The target is a DUF4314 domain-containing protein from Bradyrhizobium.

Target sequence: MRKPPFANGDRIRLIAMVDDPAPVAPGTEGTVSGEPTFFDQSWDVPVQWDNGRTLSMVVPPDTAEKI

Starting antibody Fv, numbered sequentially along each chain: VH: QVQLVQSGAEVKKPGSSVKVSCKASGGDFSNYYDSWVRQAPGQGLEWMGWIDPKNGETNYAQKFQGRVIITADESSNTAYMELNSLKSEDTAVYYCAKLVVFPSSGFPGELHLLIVIWGQGTMVTVSS VL: DIVLTQTPLSLPVSLGDQASISCRSSQSLQDSDGKNYLHWYLQKPGQSPKLLIYKASKRLSGVPDRFSGSGSGTDFTLKISRVEAEDLGVYFCSQGLTSSYITFGAGTKLELK

Folding the sequences together gives this model.
């Protein structure tokens, strides 16, 4: 059973966002805003970022820490 | 190895019904919807509908509304598509597929849909 | 409904050629997250379709890097840098922007000239 890297409602801080044309900056904080979806060996993690962005993380390769 | 295996080819008379099965194996499909797409000979692809196998919610393409029934048995990882009142123009290869869904941020309450795995296809021939 | 128009409908090539296939959408496929919900499939002769590229530019794991997808909004392109025999077949674009319906382009047949 695959376990998502974050749960809906988690507070996170972005460490790195890889291969995105308009990434959220490292250090930006946000809240996981829905259930992560596993596809193609990665988790798509929806995030409401505190700066107003809604760009999801793709884990891996994106990384963040729970705060 | 992930596979979607469909039931065999069928020949049907106009006015009858067909029910095609699709069994998923070789993976964890707990977060996938089931969908059906058909392809008439020499033609393009036509989406028919989807089902969420966890709660039985369905959505059908308007063209097939009232004639198609999509069901799923989550315990056996099997989806079904029944098409009623068959006509000669329903002659096609019918594909089952798995959908991955993503919550939409710009369309509240909507899901983005991605077909990721297709079955081998089932030829249904409707002839008088 | 969202209409996808592919050009060309037939693309004759020699092995080793670069190939380029266009998909134009009647409505923007970009969501507020900046991502484009346009996908590319290959249907080889006698086979079911297979996913190549999702969300406009993401190659599915296992797809060779000679395939690339680009574009945003309404205009999208699939490129093959050096066509190989295994690449022959019908390519189609597809959209899944909302849960209401999925649509497909009419397809582009990549074939030897």
């Amino acid at each position: 059973m695959r376990k998502p890297p974050f749960a809906n409602g988690d507070r996170i801080r972005l460490i790195a966002m890889v291969d995105d044309p308009a990434p959220v900056a490292p250090g930006t904080e946000g809240t996981v805003s829905g259930e992560p979806t596993f596809f193609d060996q990665s988790w798509d993690v929806p995030v409401q970022w505190d700066n107003g962005r809604t760009l999801s993380m793709v884990v891996p390769p994106d990384t963040a820490e729970k705060i | 190895q992930v596979q979607l295996v469909q039931s065999g080819a069928e020949v049907k008379k106009p006015g009858s019904s067909v029910k095609v099965s699709c069994k998923a194996s070789g993976g964890d499909f707990s977060n996938y919807y089931d969908s059906w797409v058909r392809q008439a000979p020499g033609q393009g692809l036509e989406w028919m509908g989807w089902i969420d196998p966890k709660n039985g919610e369905t959505n059908y393409a308007q063209k097939f509304q009232g004639r198609v029934i999509i069901t799923a048995d989550e315990s056996s990882n099997t989806a079904y598509m029944e098409l009623n009142s068959l006509k000669s123009e329903d002659t096609a290869v019918y594909y089952c597929a798995k959908l991955v869904v993503f919550p939409s941020s710009g369309f509240p309450g909507e899901l983005h849909l991605l077909i990721v795995i297709w079955g081998q296809g089932t030829m249904v021939t409707v002839s008088s | 409904d969202i209409v996808l128009t592919q050009t060309p409908l037939s693309l004759p090539v020699s092995l080793g050629d670069q190939a380029s296939i266009s998909c134009r959408s009647s409505q923007s496929l970009q969501d507020s997250d900046g991502k484009n919900y346009l996908h590319w499939y290959l249907q080889k002769p006698g086979q079911s379709p297979k996913l190549l590229i999702y969300k406009a530019s993401k190659r599915l794991s296992g797809v060779p890097d000679r395939f690339s997808g680009s574009g945003s909004g309404t205009d999208f392109t699939l490129k093959i840098s050096r066509v190989e025999a295994e690449d022959l077949g019908v390519y189609f674009c597809s959209q899944g922007l909302t849960s209401s319906y999925i649509t497909f382009g009419a397809g582009t047949k990549l074939e030897l000239k």

All structures and changes in binding described here are computational predictions, not measurements.

## Mutant 1: heavy V101K

Compared with the starting design, the binder carrying heavy V101K shows a large gain in predicted affinity. The valine, in CDR-H3, only grazes target T37, and the lysine makes no lasting contact with the target.

The new contacts appear elsewhere. Heavy N31 forms hydrogen bonds to target T37 and the backbone of target E35, while heavy P103 settles against target P46. The benefit therefore seems indirect: replacing a branched, hydrophobic side chain with a flexible, charged one may let the loops sit differently. This mutant becomes the running best.

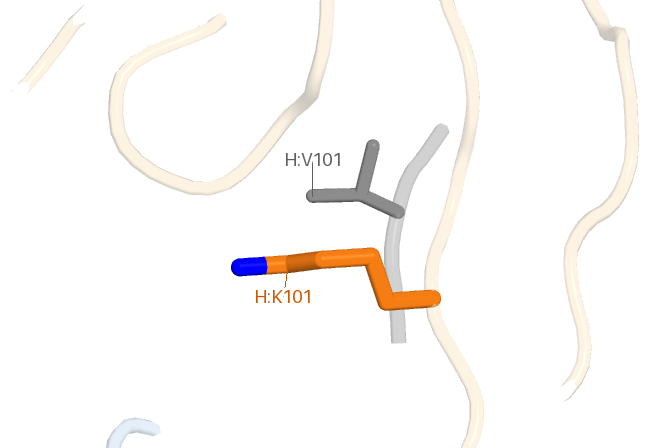
Heavy V101K, with the old side chain in gray and the new one in orange; target residues are blue in close-ups, but none is near enough to appear here. Each close-up shows one of several predicted models, with close polar atoms joined by dashes; the description keeps to bonds found in a majority of the models.

## Mutant 2: light D33E

The light D33E mutant is predicted to bind about as tightly as the running best. The aspartate, in CDR-L1, brushes target D20, P21, A22, R53 and L55. The longer glutamate lies along target R53, T54 and L55, forming a salt bridge with R53 and hydrogen bonds to the T54 side chain and the backbone of T54 and L55.

Meanwhile, light K35 loses its packing against target P21. That loss, together with the cost of taking a charged group out of water, may cancel the gains. The substitution is not kept.

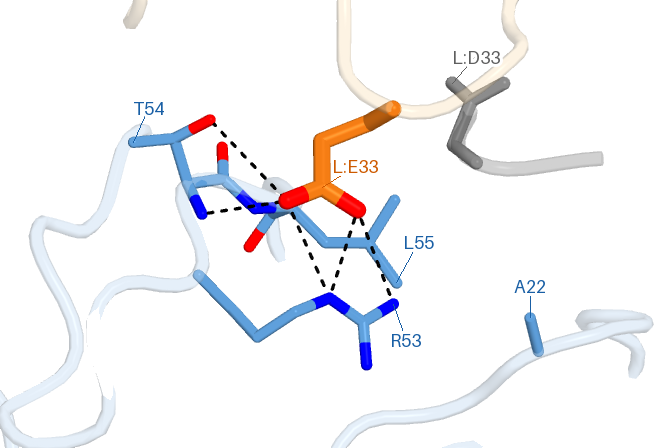
Light D33E beside target A22, R53, T54 and L55.

## Mutant 3: heavy S104L

Heavy S104L is a probable impairment to binding in the model. Serine and leucine alike only skim target T54 from this CDR-H3 position, but the neighbors on either side suffer. Heavy P103 loses its contact with target P46, and heavy S105 loses its hydrogen bond to the backbone of target T54.

The bulkier side chain may disturb the shape of the loop. New packing of heavy V100 against target T37 and light D33 against target L55 does not appear to compensate, and the serine stays.

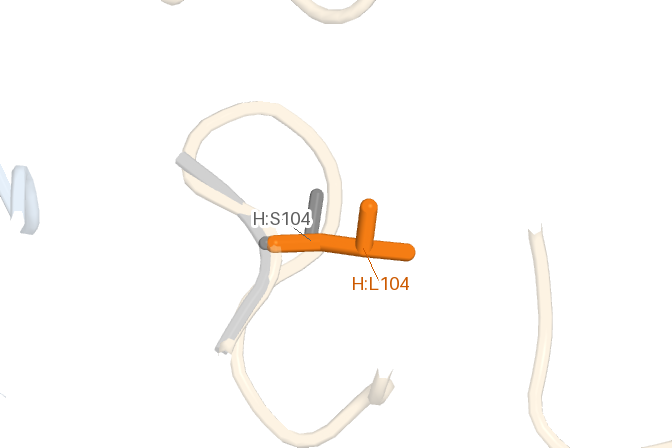
Heavy S104L, with no target residue close enough to be drawn.

## Mutant 4: light K35M

The expected effect of light K35M is that binding gets much weaker. In the running best, this CDR-L1 lysine forms a salt bridge with target D20 and rests against target P21. Methionine keeps neither interaction and makes only glancing contact with target L55.

Methionine is also long and flexible but has no charge, which suggests that the positive tip of the lysine is what suits this acidic spot. The lysine is retained.

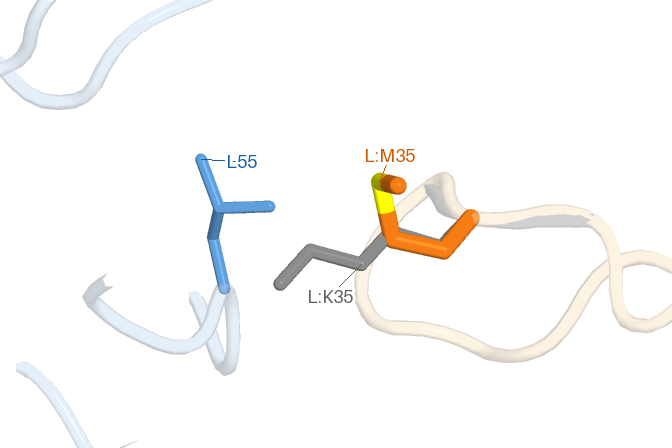
Light K35M near target L55, with the old binder laid onto the new pose.

## Mutant 5: heavy N31H

Heavy N31H, when placed in the running best, shifts predicted binding very unfavorably. The CDR-H1 asparagine lies against target E35 and hydrogen bonds to its backbone and to target T37. Histidine finds no stable contact, and the binder changes position.

In the new pose, heavy Y32 loses its hold on target T37 and F38, and heavy P103 leaves target P46. Heavy F102 picks up target T37 and F39, and heavy S105 packs against target T54, apparently to little benefit. The larger ring probably cannot reproduce the hydrogen bond geometry of the small amide. The substitution is dropped.

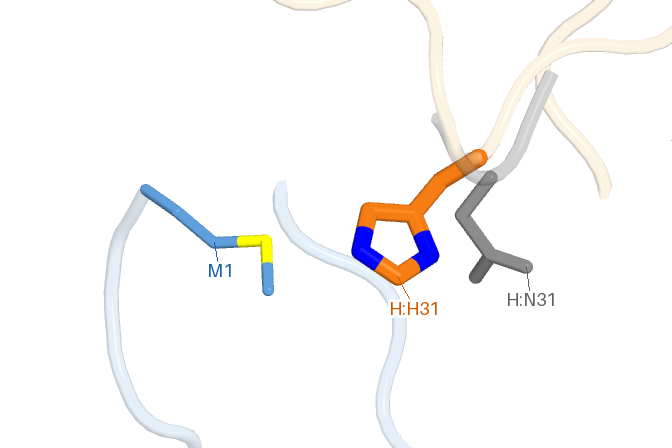
Heavy N31H near target M1, with the old binder superimposed on the new pose.

## Mutant 6: light L60E

The modelled grip of the light L60E mutant on the target loosens sharply. The CDR-L2 leucine sits against target F39 and D40. With glutamate there, the binder cannot be placed reliably, so its new contacts are unknown.

A plausible reading is that the substitution removes hydrophobic cover from target F39 while bringing a negative charge next to target D40. The running best keeps its leucine.

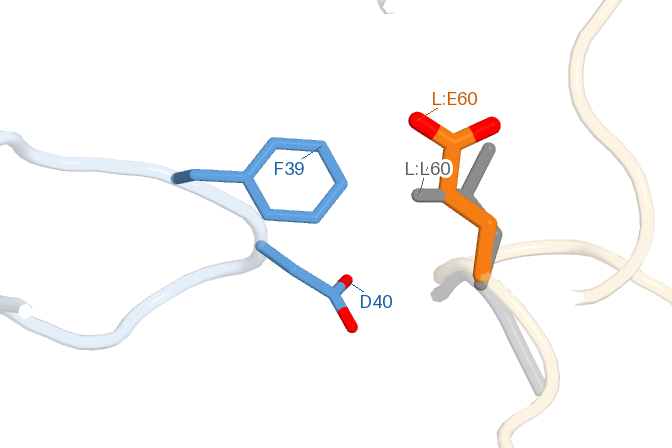
Light L60E with target F39 and D40.

## Mutant 7: heavy V100Q

Compared with the running best, the binder carrying heavy V100Q shows a large loss of predicted affinity. The CDR-H3 valine presses against target F39, as do heavy L114 and V116. The glutamine mutant yields no trustworthy pose from which to read contacts.

A longer, polar side chain probably fits poorly in this hydrophobic cluster around an aromatic ring. The valine stays.

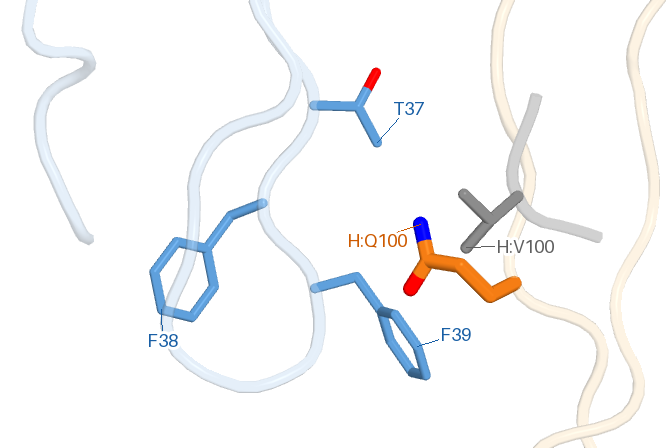
Heavy V100Q with target T37, F38 and F39.

## Mutant 8: heavy S30Y

The heavy S30Y mutant is predicted to bind more tightly than the running best. The serine, in CDR-H1, hardly reaches target E35, whereas the tyrosine forms a hydrogen bond to it.

Both side chains carry a hydroxyl that can donate to a carboxylate, so the advantage may lie in the longer reach of tyrosine. The running best now carries heavy V101K and heavy S30Y.

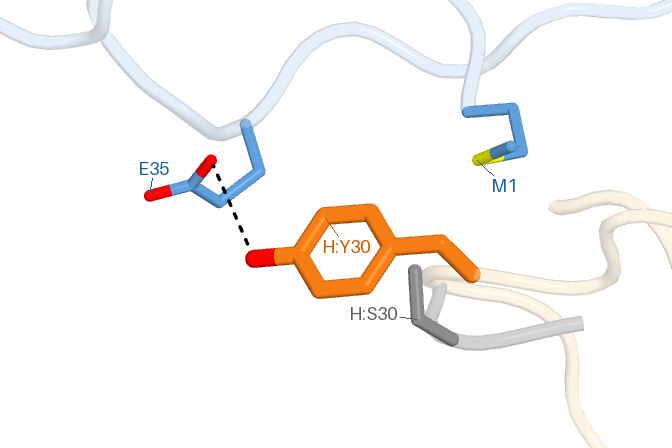
Heavy S30Y with target M1 and E35.

## Mutant 9: light Y54R

Light Y54R is computed to be a severe impairment to binding. This framework tyrosine lies against target F39 and D40 and hydrogen bonds to D40. Arginine still touches both and replaces the hydrogen bond with a salt bridge. Heavy V100 also gains contact with target T37, and light L51 with target F39.

These contacts do not explain the loss. Perhaps a flexible, charged side chain is a poor stand-in for a rigid ring beside target F39. The substitution is not carried forward.

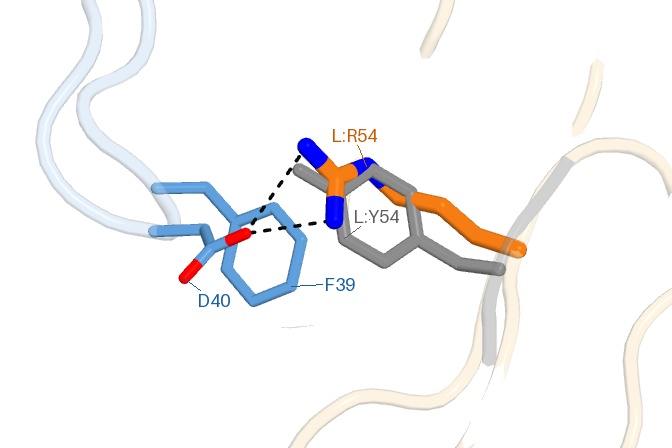
Light Y54R beside target F39 and D40.

## Mutant 10: light Y54F

The expected effect of light Y54F is that binding gets far weaker. Phenylalanine preserves the packing against target F39 and D40, and heavy V100 gains contact with target T37, but the hydrogen bond to target D40 disappears.

The two side chains differ only by a hydroxyl, so this comparison points to that group and its hydrogen bond as important. The ring alone seems insufficient, and the tyrosine stays.

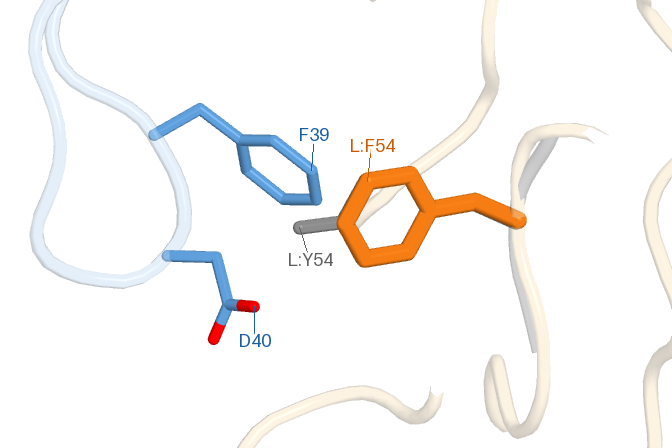
Light Y54F beside target F39 and D40.

## Mutant 11: heavy Y30G

Heavy Y30G, when placed in the running best, shifts computed binding unfavorably. Glycine has no side chain to keep the tyrosine's hydrogen bond to target E35 and only just contacts that residue.

Nearby, heavy N31 moves against target E35 and heavy K54 forms a salt bridge with it. These gains seem not to replace the direct hydrogen bond, and glycine may also make CDR-H1 more flexible. The running best is unchanged.

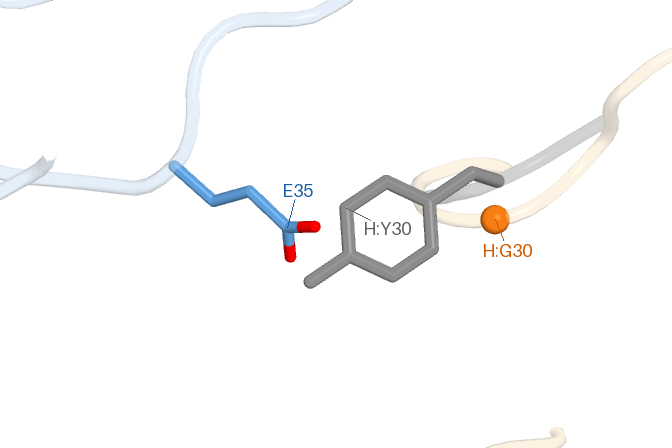
Heavy Y30G near target E35.

## Mutant 12: light Y54D

The predicted grip of the light Y54D mutant loosens greatly. Aspartate still touches target F39 but loses the tyrosine's packing and hydrogen bond with target D40. Added contacts of heavy V100 with target T37 and light L51 with target F39 do not rescue it.

Repulsion from target D40 may contribute, although the neutral and positive replacements also fare badly, so charge cannot be the whole explanation. The substitution is discarded.

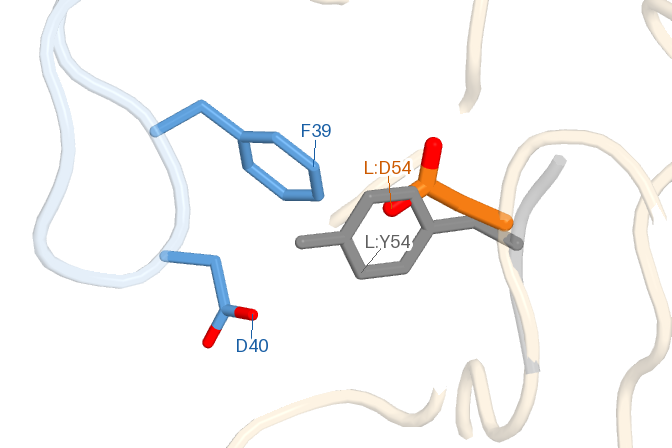
Light Y54D with target F39 and D40.

## Mutant 13: light Y54S

Compared with the running best, the binder carrying light Y54S shows a steep loss of modelled affinity. Serine keeps contact with target F39 but no longer engages target D40. Once more, heavy V100 meets target T37 and light L51 meets target F39.

Serine has a hydroxyl, but presumably holds it too close to the backbone to reach the tyrosine's partner. Where a group is placed appears to matter as much as its chemistry. The tyrosine is retained.

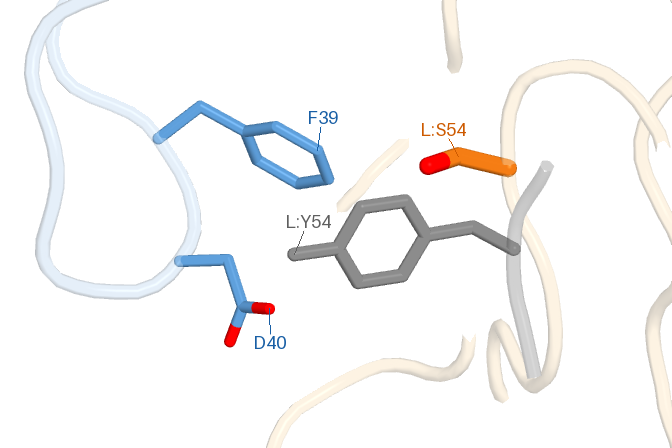
Light Y54S with target F39 and D40.

## Mutant 14: light Y54P

The light Y54P mutant is predicted to bind far less tightly than the running best. Proline touches target F39, as light L51 now does, but gives up the interactions with target D40. Farther away, light K35 loses its salt bridge with target D20, and light S61 its hydrogen bond to target Q41.

Besides lacking the aromatic ring and hydroxyl, proline constrains the backbone, which could account for these wider losses. It is not kept.

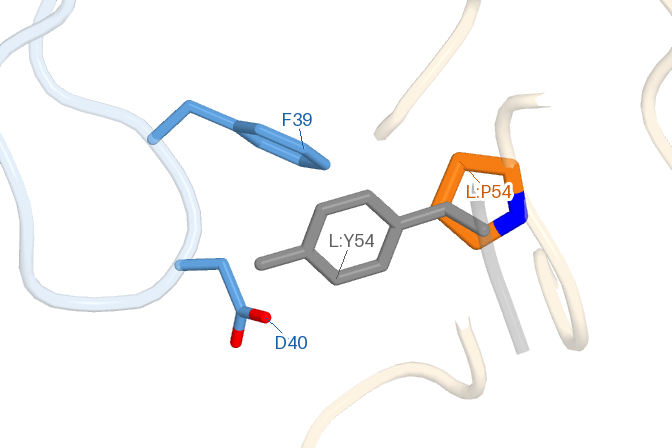
Light Y54P next to target F39 and D40.

## Mutant 15: light G34N

Light G34N is a probable wash for predicted binding. The CDR-L1 glycine lightly brushes target P21 and A22, and asparagine makes fuller contact with both.

There seems to be room for a side chain here, but a polar amide may gain little from lying against nonpolar residues without forming a hydrogen bond. The glycine stays.

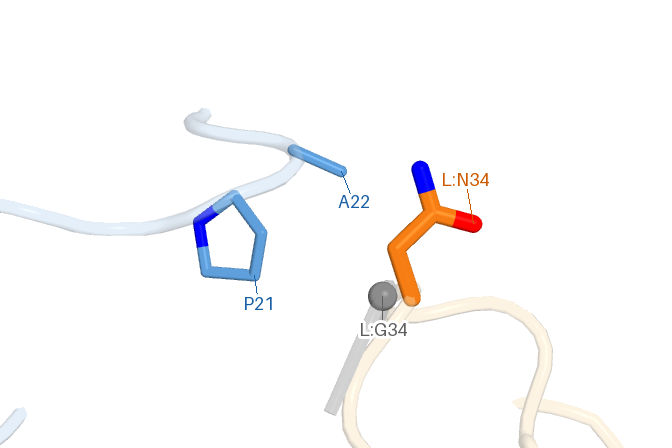
Light G34N next to target P21 and A22.

## Mutant 16: heavy Y30N

The expected effect of heavy Y30N is that binding gets neither appreciably stronger nor weaker. Like tyrosine, asparagine hydrogen bonds to target E35. Heavy N31 also gains packing against that glutamate, and heavy K54 forms a salt bridge with it.

The glycine mutant gains the same neighboring contacts, yet lacks the hydrogen bond and falls behind. This suggests that heavy position 30 benefits from a donor that reaches target E35 and does not need a ring. With no clear advantage to asparagine, the running best keeps tyrosine.

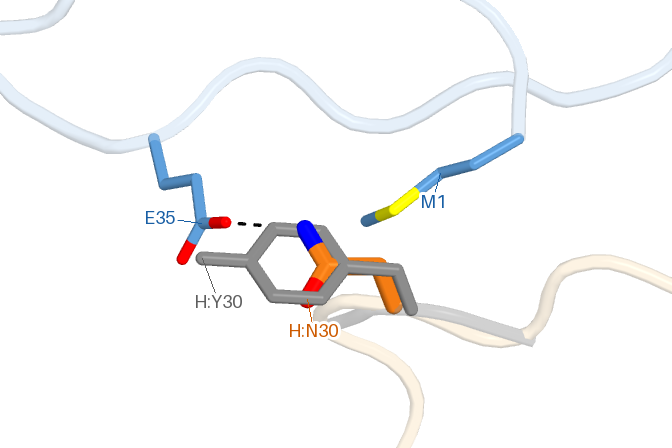
Heavy Y30N with target M1 and E35.

## Mutant 17: heavy Y32L

Heavy Y32L, when placed in the running best, shifts modelled binding strongly for the worse. The CDR-H1 tyrosine rests on target T37 and hydrogen bonds to the backbone of target F38. Leucine makes only faint contact with either.

Other parts of the loop pick up interactions: heavy D28 forms a salt bridge with target R2 and touches target F38, while the backbones of heavy Y30 and target F38 form a hydrogen bond. These apparently cannot replace the flat ring and hydroxyl of the tyrosine, and the substitution is dropped.

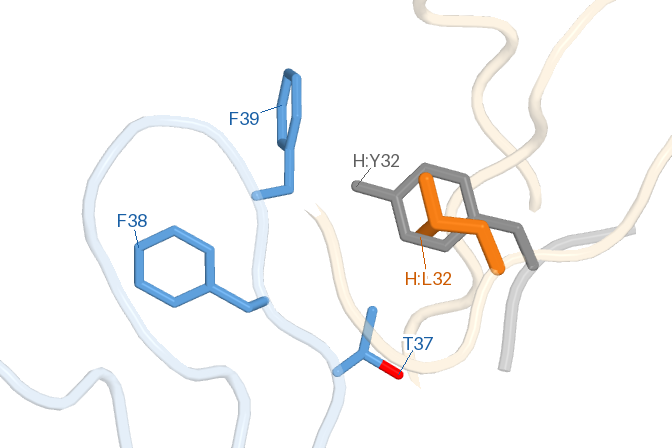
Heavy Y32L with target T37, F38 and F39.

## The resulting design

The best design overall carries heavy V101K and heavy S30Y, and it is predicted to bind far better than the starting antibody.

Final sequence: VH: QVQLVQSGAEVKKPGSSVKVSCKASGGDFYNYYDSWVRQAPGQGLEWMGWIDPKNGETNYAQKFQGRVIITADESSNTAYMELNSLKSEDTAVYYCAKLVKFPSSGFPGELHLLIVIWGQGTMVTVSS VL: DIVLTQTPLSLPVSLGDQASISCRSSQSLQDSDGKNYLHWYLQKPGQSPKLLIYKASKRLSGVPDRFSGSGSGTDFTLKISRVEAEDLGVYFCSQGLTSSYITFGAGTKLELK

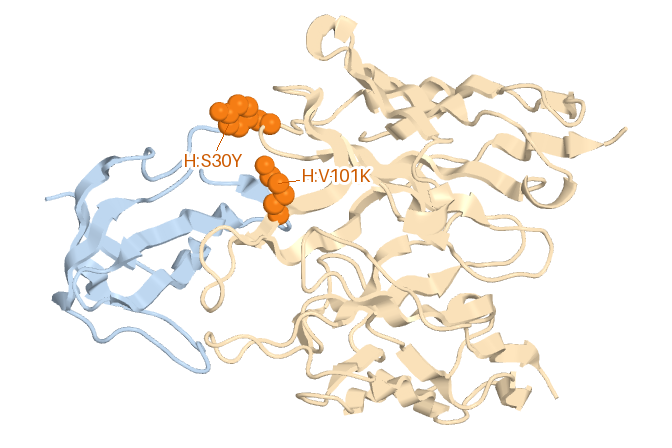
The whole final complex, with the target in pale blue, the binder in pale orange and the side chains of heavy Y30 and K101, which differ from the start, as orange spheres.

## What the target wants from a binder

The predictions favor a hydrophobic surround for target F39, supplied by heavy V100, L114 and V116 with light Y54 and L60. Beside it, target D40 takes hydrogen bonds from light Y54 and S61. At light position 54, tyrosine far outperforms every replacement tried, probably because it combines a ring with a well-placed hydroxyl.

Along target E35 to F38, the predictions favor hydrogen bonding side chains in CDR-H1: tyrosine or asparagine at heavy 30, asparagine at heavy 31 and tyrosine at heavy 32. They also favor a positive charge at light 35, facing target D20. In CDR-H3, lysine is preferred to valine at heavy 101 and serine to leucine at heavy 104, apparently because they support neighboring contacts such as that of heavy P103 with target P46.

The predictions argue against polar or acidic replacements in the cluster around target F39, removal of the charge at light 35, and the bulkier side chains tried at heavy 31 and 104. Extra contacts alone, as at light 33 and 34, bring no clear predicted gain, so new interactions are best sought where they leave the existing ones intact and give a polar group a partner.